User: What is the target, and how does the starting design sit on it?

Expert: The target is the archaeal molybdenum cofactor biosynthesis protein MoaE, and the binder is a 72-residue minibinder. All structures here are models, and all outcomes are predicted from them, not measured.

Target: MIALRRTRIDVEAVLDTVRRQDAGAVAVFLGTVRADPGVRALDYEVFGPMARAKLREVADAARARFGVLAMSIVHRLGHVPLGEDAVVIACSAPHRAAAFEACAWTMDEVKRIVPIWKSELPPSPAKARARKRRKDRAGPRRPRASPPRRG

Starting design: GKNYDLDAMSPNELITLMKELMDALRKKGLKQMNEAVKARIRKAKSPEQSIAIYRQIRKDMQASGDLNAVLN

Co-folded model of the target and the binder:
């Protein structure tokens, strides 16, 4: 399965696409959005209409290079909240070494030649203003009797 | 630094260059230049037009010196 999704990725469904009777291993990589300072989410967009074709090119090269039995790459587009998956790579192979190597190599190639762009999204201006007002009013130790006013 | 042959770069090399450029612009906090580059890329209506746009961005930024300054 080679797919671009604008919704949450169903990881179990992706894994099911690579299960084979002749596979002794399934390897999976989940690229998740982590909490970095000042980052609330990531936004993923494509550079022109070629992203799917390049994902297929990477998957085909991984199959040829490592001899994997099946491979799926699903990349999420648009807004991806903290802790959610931006990309799922799953592959199956007769043995674990090929499955792990192909999975890791595939993610590196997706980052290198697939025209999918990420941007770090700060808190929204309204949310950032509200959060700043809370932080200013609370102070370092949340005063009990006299909340400060901030304008 | 990297040795870029502007007229000989393959489509994959141009994609890689754009991703490195956009990553460097983001890390250096060059938001206005980053958004200007993205705005040009969004105009593409085909894979061929995407590659042509990447090639032109490289040429323009090479000529201004910005490509070398951002990547090095």
């Amino acid at each position: 399965m080679i797919a671009l999704r604008r919704t949450r990725i169903d990881v179990e469904a992706v894994l099911d696409t690579v299960r084979r009777q002749d596979a002794g291993a399934v390897a999976v990589f989940l690229g998740t959005v982590r909490a970095d300072p000042g980052v609330r989410a990531l936004d993923y967009e494509v550079f022109g209409p070629m992203a799917r074709a390049k994902l297929r090119e990477v998957a085909d090269a991984a199959r040829a290079r490592f001899g994997v039995l099946a491979m799926s790459i699903v990349h999420r587009l648009g807004h991806v909240p903290l802790g959610e998956d931006a990309v799922v790579i799953a592959c199956s192979a007769p043995h674990r070494a090929a499955a792990f190597e192909a999975c890791a190599w595939t993610m590196d190639e997706v980052k290198r030649i697939v025209p999918i762009w990420k941007s770090e999204l700060p808190p929204s201006p309204a949310k950032a203003r509200a959060r700043k007002r809370r932080k200013d009013r609370a102070g370092p130790r949340r005063p009990r009797a006299s909340p400060p006013r901030r304008g | 630094g990297k040795n870029y042959d502007l007229d000989a770069m393959s489509p994959n090399e141009l994609i890689t260059l754009m991703k490195e450029l956009m990553d460097a612009l983001r890390k250096k906090g060059l938001k206005q230049m980053n958004e200007a580059v993205k705005a040009r890329i969004r105009k593409a209506k085909s894979p061929e037009q995407s590659i042509a746009i990447y090639r032109q961005i490289r040429k323009d930024m090479q000529a201004s010196g910005d490509l070398n300054a951002v990547l090095n």

The binder's first helix lies along target residues Lys111 to Glu120 and also meets Met50, Lys54 and Glu57. Its second helix reaches target Glu45, Phe47 and Trp117, while its third covers Phe47, Pro49 and Met50. Each design is compared with its parent, the best so far.

User: What does I15F+P47E do?

Expert: Computed binding goes down. In helix 1, binder Ile15 nestles among target Met50, Lys54, Ile113 and Pro115; the bulkier Phe keeps only Lys54 and Ile113. In helix 3, Glu47 gains a salt bridge to target Lys54 but gives up Pro49, and binder Ile51 loses target Met50. The bridge apparently cannot repay the lost nonpolar contact.

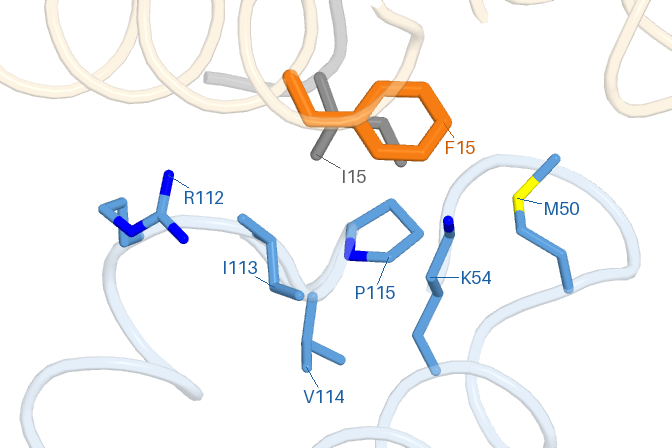
I15F near target Met50, Lys54, Ile113 and Pro115, with the old side chain gray, the new one orange and target residues blue. Dashes in these pictures mark polar contacts in a single prediction; some don't hold up in repeat predictions, and the text doesn't count them.

User: And R26Q+R42H?

Expert: Computed binding holds about level. Binder Gln26, in helix 1, trades a salt bridge with target Glu120 for a hydrogen bond to its backbone and contact with Trp117 and Ser119. His42, in helix 2, hydrogen-bonds to target Glu45 in place of another bridge. Neutral polar groups seem adequate substitutes.

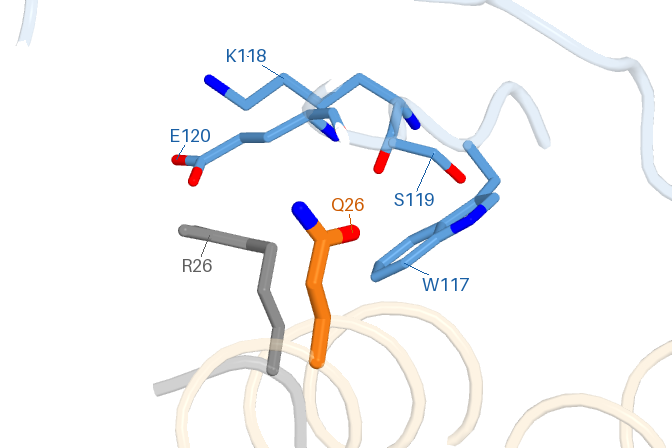
R26Q beside target Trp117, Ser119 and Glu120.

User: How does P47I+Y54H fare?

Expert: It lowers computed binding. Binder Ile47 keeps proline's partners, target Pro49 and Met50. Tyr54, in helix 3, rests against target Phe47 and Met50 and hydrogen-bonds to the Phe47 backbone, whereas the shorter His only grazes Met50 and Pro115. That lost reach is the likelier cause.

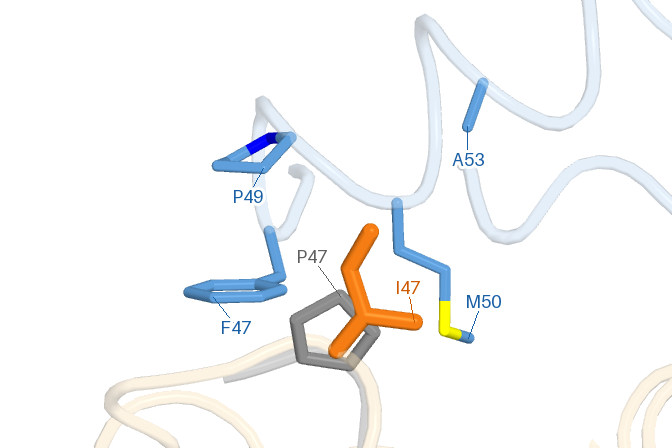
P47I beside target Pro49 and Met50.

User: What about N12Y+Y54I?

Expert: Computed binding goes down sharply, and the complex cannot be modelled reliably. The parent's Asn12, in helix 1, hydrogen-bonds to target Lys54 and Glu57. A large ring may not fit there, and Ile54 lacks tyrosine's hydroxyl; either could matter.

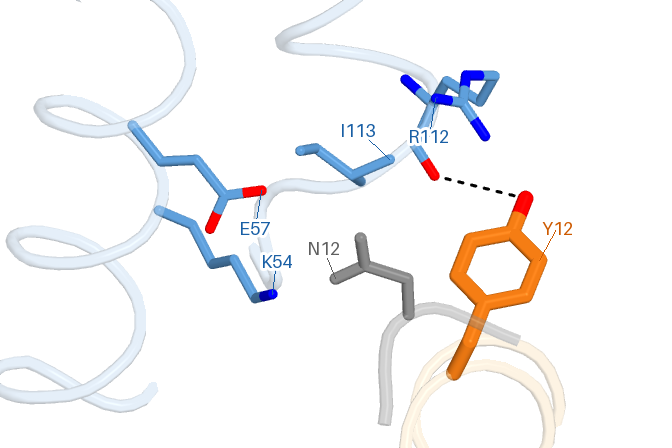
N12Y near target Lys54, Glu57 and Ile113.

User: And N12I+I15V+I51N?

Expert: Computed binding falls steeply, leaving the binder's placement uncertain. Its Ile12 cannot make asparagine's side-chain hydrogen bonds, Val15 offers less nonpolar surface, and Asn51 puts a polar group where helix 3 meets target Met50.

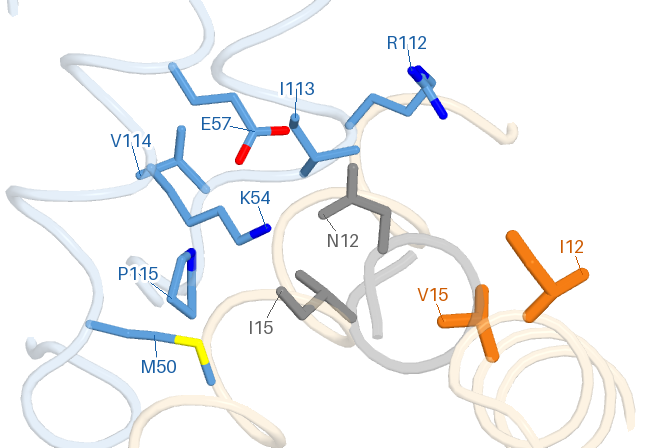
I15V and N12I, overlaid on the parent's pose, near target Met50, Lys54, Glu57 and Ile113.

User: What happens with M22E+R26I+R42E?

Expert: There is a large drop in computed binding, with no dependable arrangement. Charge replaces the binder's helix 1 Met22, which leans on target Trp117. Both arginine salt bridges are removed, and binder Glu42 would probably repel target Glu45.

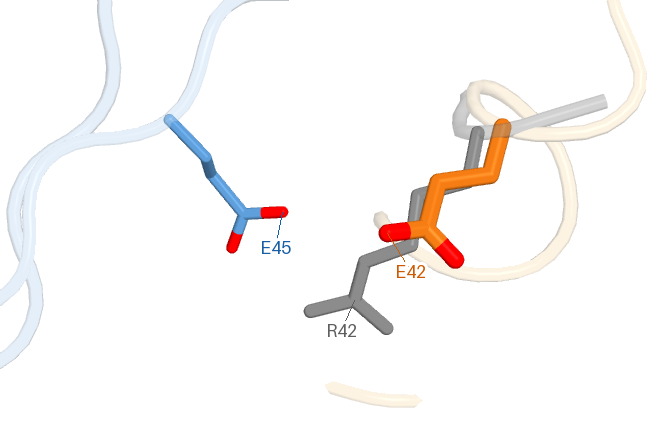
R42E, overlaid on the parent's pose, beside target Glu45.

User: How about R26E+I41M?

Expert: Computed binding goes up, and this becomes the parent. In helix 2, binder Met41 keeps isoleucine's contact with target Phe47 and also reaches Trp117, which binder Met18 and Tyr54 now touch too. Glu26 gives up the salt bridge to target Glu120 but hydrogen-bonds to its backbone. Better enclosure of the tryptophan may outweigh having two acids close together.

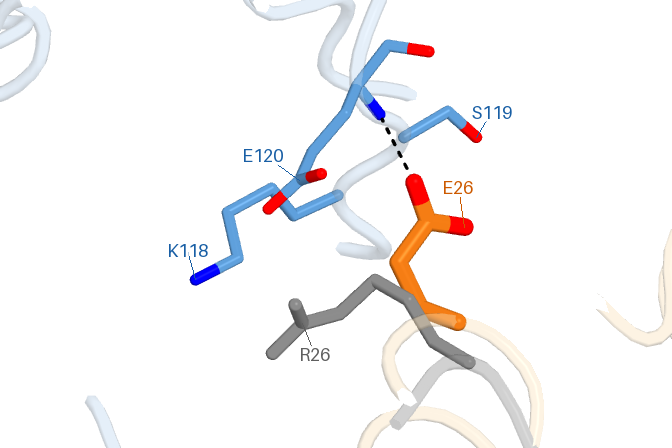
R26E beside target Ser119 and Glu120.

User: What does T16D+R42L+P47F do?

Expert: Computed binding goes down heavily, and the binder shifts. In helix 1, its Asp16 pairs with target Lys54, abandoning threonine's hydrogen bond to the Arg112 backbone. Leu42 cannot form a salt bridge with target Glu45, though the new ring at binder position 47 still meets target Pro49 and Met50. Binder Asn12 loses target Glu57 and Ile113, suggesting that helix 1 is unseated.

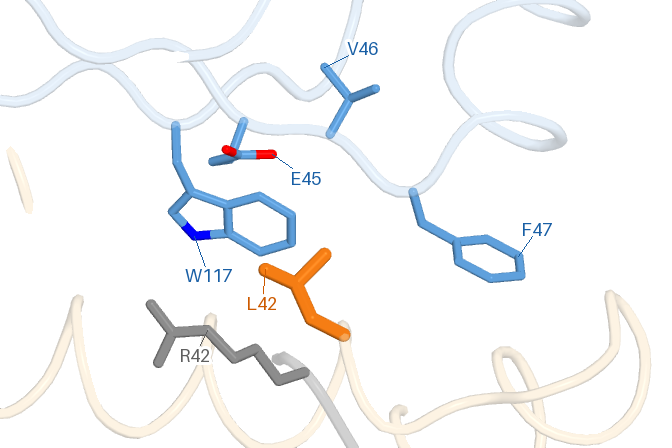
R42L near target Glu45 and Phe47.

User: And G1M+N34R+N72Q?

Expert: This raises computed binding, so all three edits carry forward. Unlike asparagine, the long Arg34 in binder helix 2 reaches the target strand, hydrogen-bonding to Ser119 and the Lys118 backbone, while binder Lys38 lets go of Ser119. Neither chain end makes lasting contact, so Arg34 is the probable contributor, though it is not tested alone.

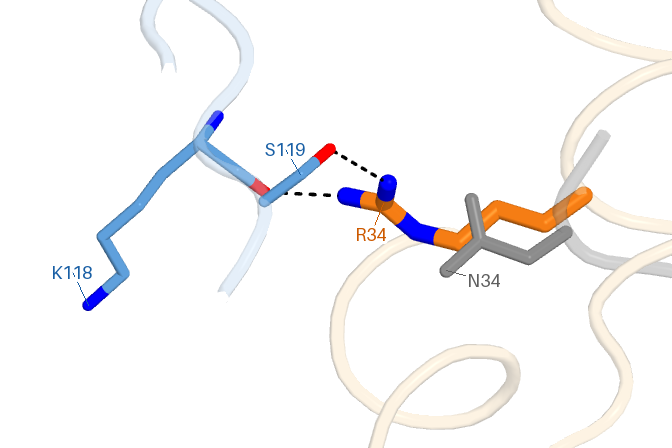
N34R beside target Lys118 and Ser119.

User: What about I15L+R42N?

Expert: Computed binding declines. Binder Leu15 keeps isoleucine's partners, but Asn42 loses the salt bridge to target Glu45. Binder Met18 also leaves target Trp117, and Lys19 loses its bond to the target Lys111 backbone. The missing bridge or a subtle change in helix 1's fit could be responsible.

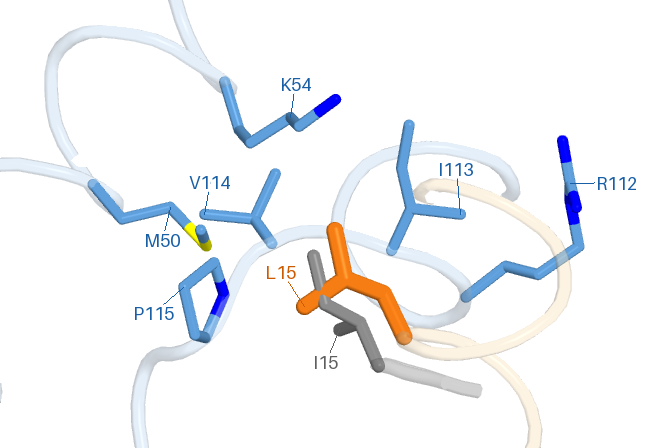
I15L among target Met50, Lys54, Ile113 and Pro115.

User: How does I15M+K19L+R42K fare?

Expert: Down goes computed binding. The parent's Lys19, in helix 1, hydrogen-bonds to the backbone of target Lys111, Val114 and Ile116, which leucine's side chain cannot do. Binder Met15 loses target Met50 and Lys54, and Lys42 misses target Glu45 despite keeping a positive charge.

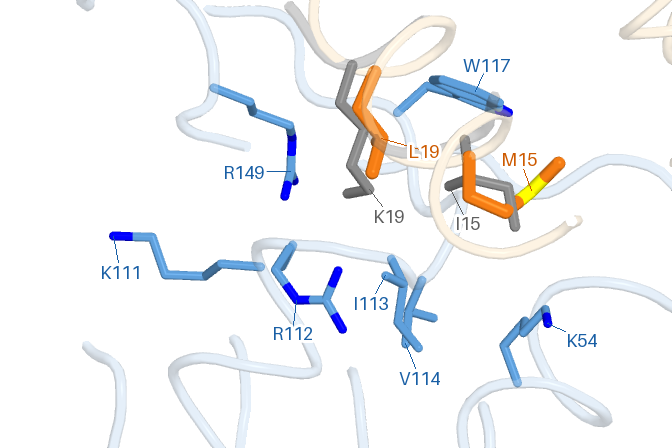
K19L and I15M near target Lys111, Ile113, Val114 and Trp117.

User: And N12D+E26D+S50T?

Expert: Computed binding goes down. Binder Asp12 forms a salt bridge with target Lys54 but sits near the negative Glu57. The shorter Asp26 loses the backbone bond to target Glu120 while remaining near its charge. Thr50, in helix 3, still touches target Met50, but binder Pro47 and Tyr54 no longer do.

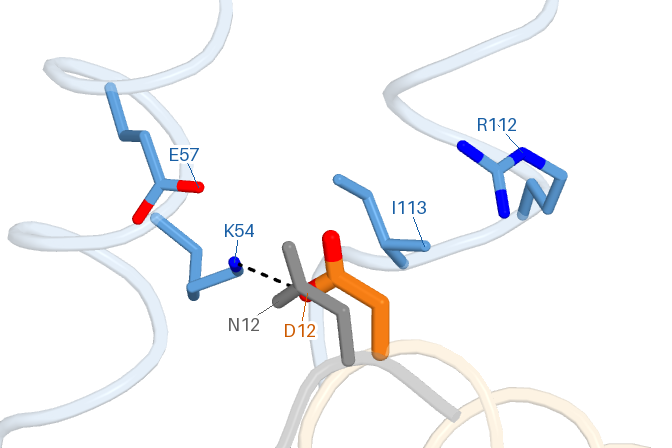
N12D beside target Lys54 and Glu57.

User: What happens with K19W+K38L?

Expert: Computed binding plunges, and no trustworthy complex emerges. Tryptophan probably cannot reproduce binder Lys19's backbone bonds, and leucine removes the charge with which helix 2's Lys38 pairs with target Glu45.

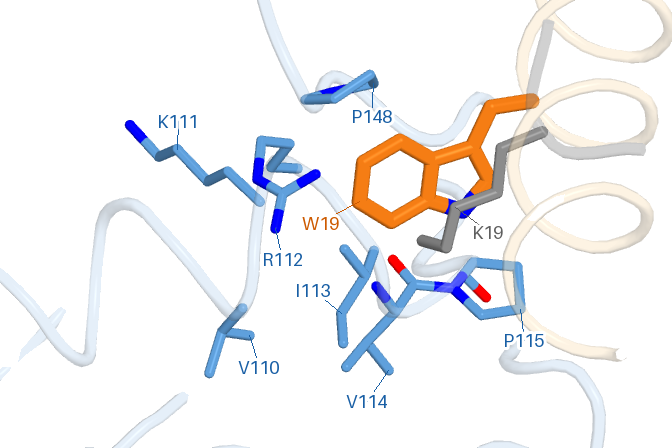
K19W near target Lys111, Arg112 and Val114.

User: How about M22F+K38E+R42Y?

Expert: The loss in computed binding is large, and the docking is uncertain. Both binder partners of target Glu45 lose their positive charge, with one turning negative. Binder Phe22 also puts a rigid ring where flexible methionine meets target Trp117.

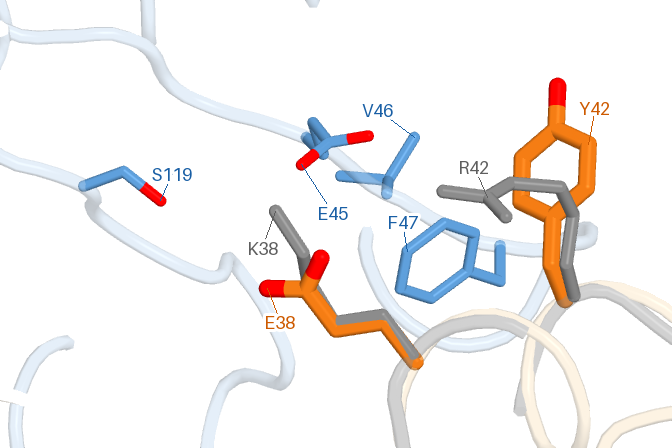
R42Y and K38E, overlaid on the parent's pose, near target Glu45 and Phe47.

User: What does E26R+P47D do?

Expert: Computed binding hardly moves, and the parent stays. Binder Arg26 regains the salt bridge to target Glu120 but loses the backbone bond and approaches the positive Lys118. Asp47 exchanges contact with target Pro49 for a hydrogen bond to the Met50 backbone. These trades may cancel.

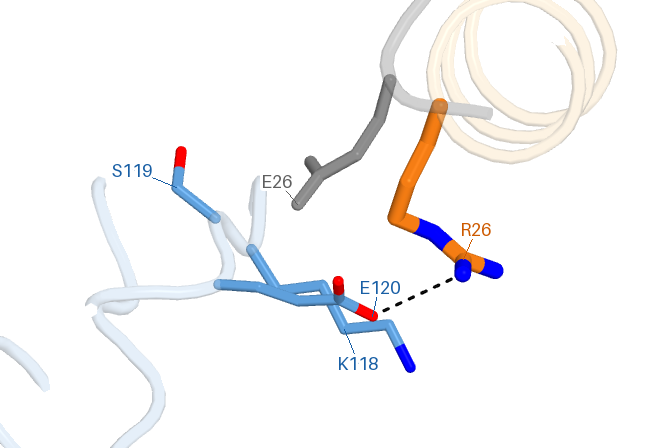
E26R near target Lys118 and Glu120.

User: And P47V+Q56E?

Expert: Computed binding goes up, making this the parent. Binder Val47 touches target Pro49 and Met50 just as proline does, and position 56, also in helix 3, has no persistent target contact before or after. The contacts do not explain the gain.

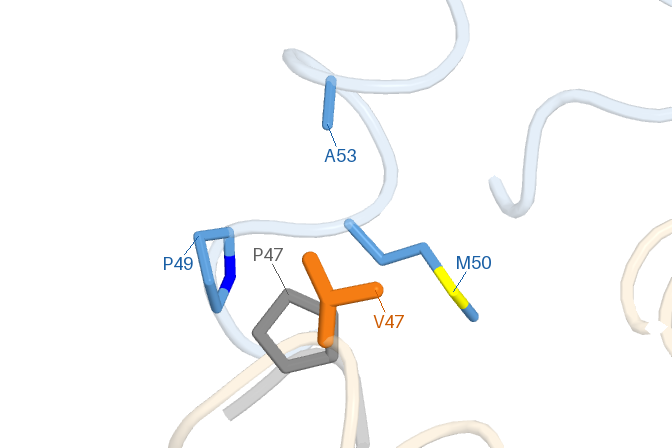
P47V beside target Pro49 and Met50.

User: What about K19Y+M41E?

Expert: Computed binding drops a long way, without a reliable model of the complex. Binder Tyr19 lacks the amino group that bonds to the target backbone, and Glu41 would bring charge against target Phe47 and Trp117, where methionine seems better suited.

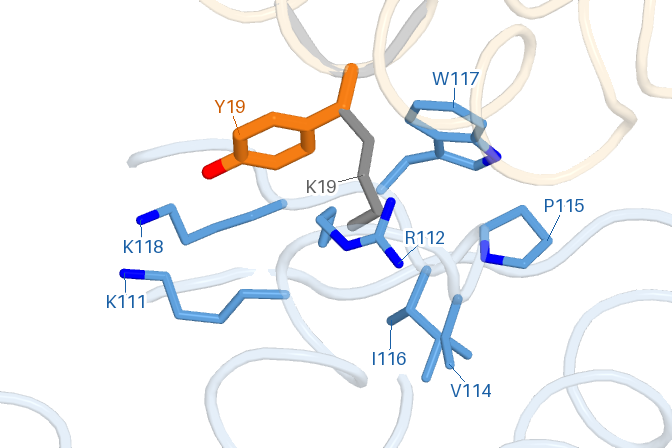
K19Y, overlaid on the parent's pose, near target Lys111, Val114 and Ile116.

User: How does M18I+K19E+S46A fare?

Expert: Computed binding goes far down, and the binder's position is unresolved. Its Glu19 would likely repel the backbone carbonyls that lysine bonds to. Ile18, in helix 1, may fit target Trp117 differently, while the loop's Ser46 only brushes target Pro49 in the parent.

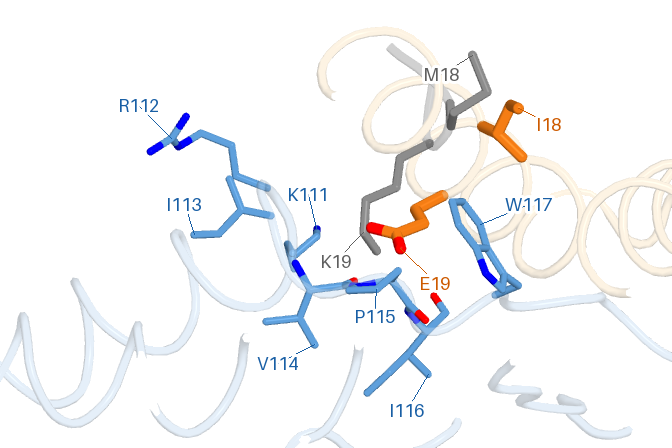
K19E and M18I, overlaid on the parent's pose, near target Lys111, Val114, Ile116 and Trp117.

User: And M22I+A44D?

Expert: Computed binding goes down substantially. Binder Ile22 still meets target Trp117, and the loop's Asp44, like alanine, only skims target Phe47. The clearer losses lie elsewhere: binder Arg34 releases target Lys118 and Ser119, and Glu26 leaves Ser119. Either edit might disturb the fit along that strand.

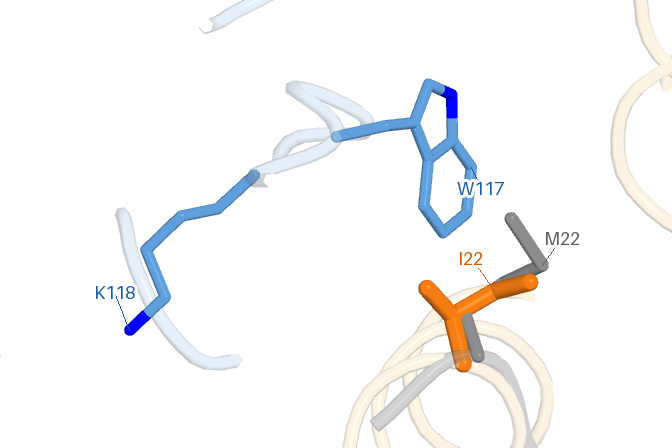
M22I beside target Trp117 and Lys118.

User: Which design is best overall?

Expert: The one carrying G1M+R26E+N34R+I41M+P47V+Q56E+N72Q. Its computed binding is far above the start's, and its interface is modelled with confidence.

Final design: MKNYDLDAMSPNELITLMKELMDALEKKGLKQMREAVKARMRKAKSVEQSIAIYREIRKDMQASGDLNAVLQ

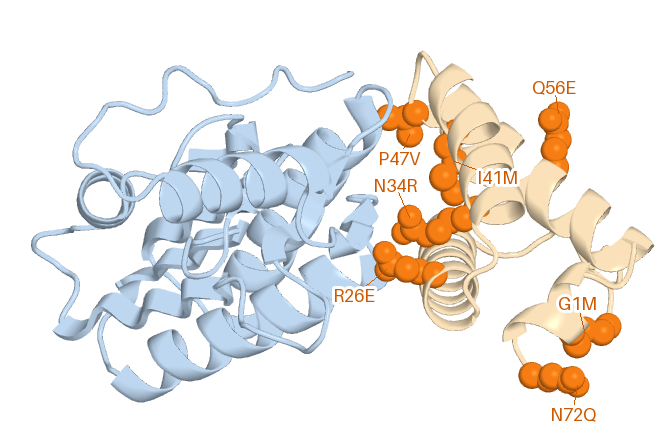
The final complex, with the target pale blue, the binder pale orange and side chains differing from the start as orange spheres.

User: What does this target want from a binder?

Expert: The predictions favor nonpolar side chains on two patches: binder Met18, Met22 and Met41 around target Trp117, and Ile15, Val47, Ile51 and Tyr54 around target Met50. They also favor hydrogen bonds to the target backbone from binder Thr16, Lys19 and Arg34, a small neutral Asn12 by target Lys54, and positive Lys38 and Arg42 facing target Glu45. Binder position 26 accepts long polar side chains of varied charge.

Edits always come in groups, so individual effects are inferred. Still, every design replacing binder Asn12, Ile15, Lys19, Met22 or Tyr54 has lower computed binding. The predictions favor leaving those alone and keeping acids away from target Glu45 and the nonpolar contacts around Trp117.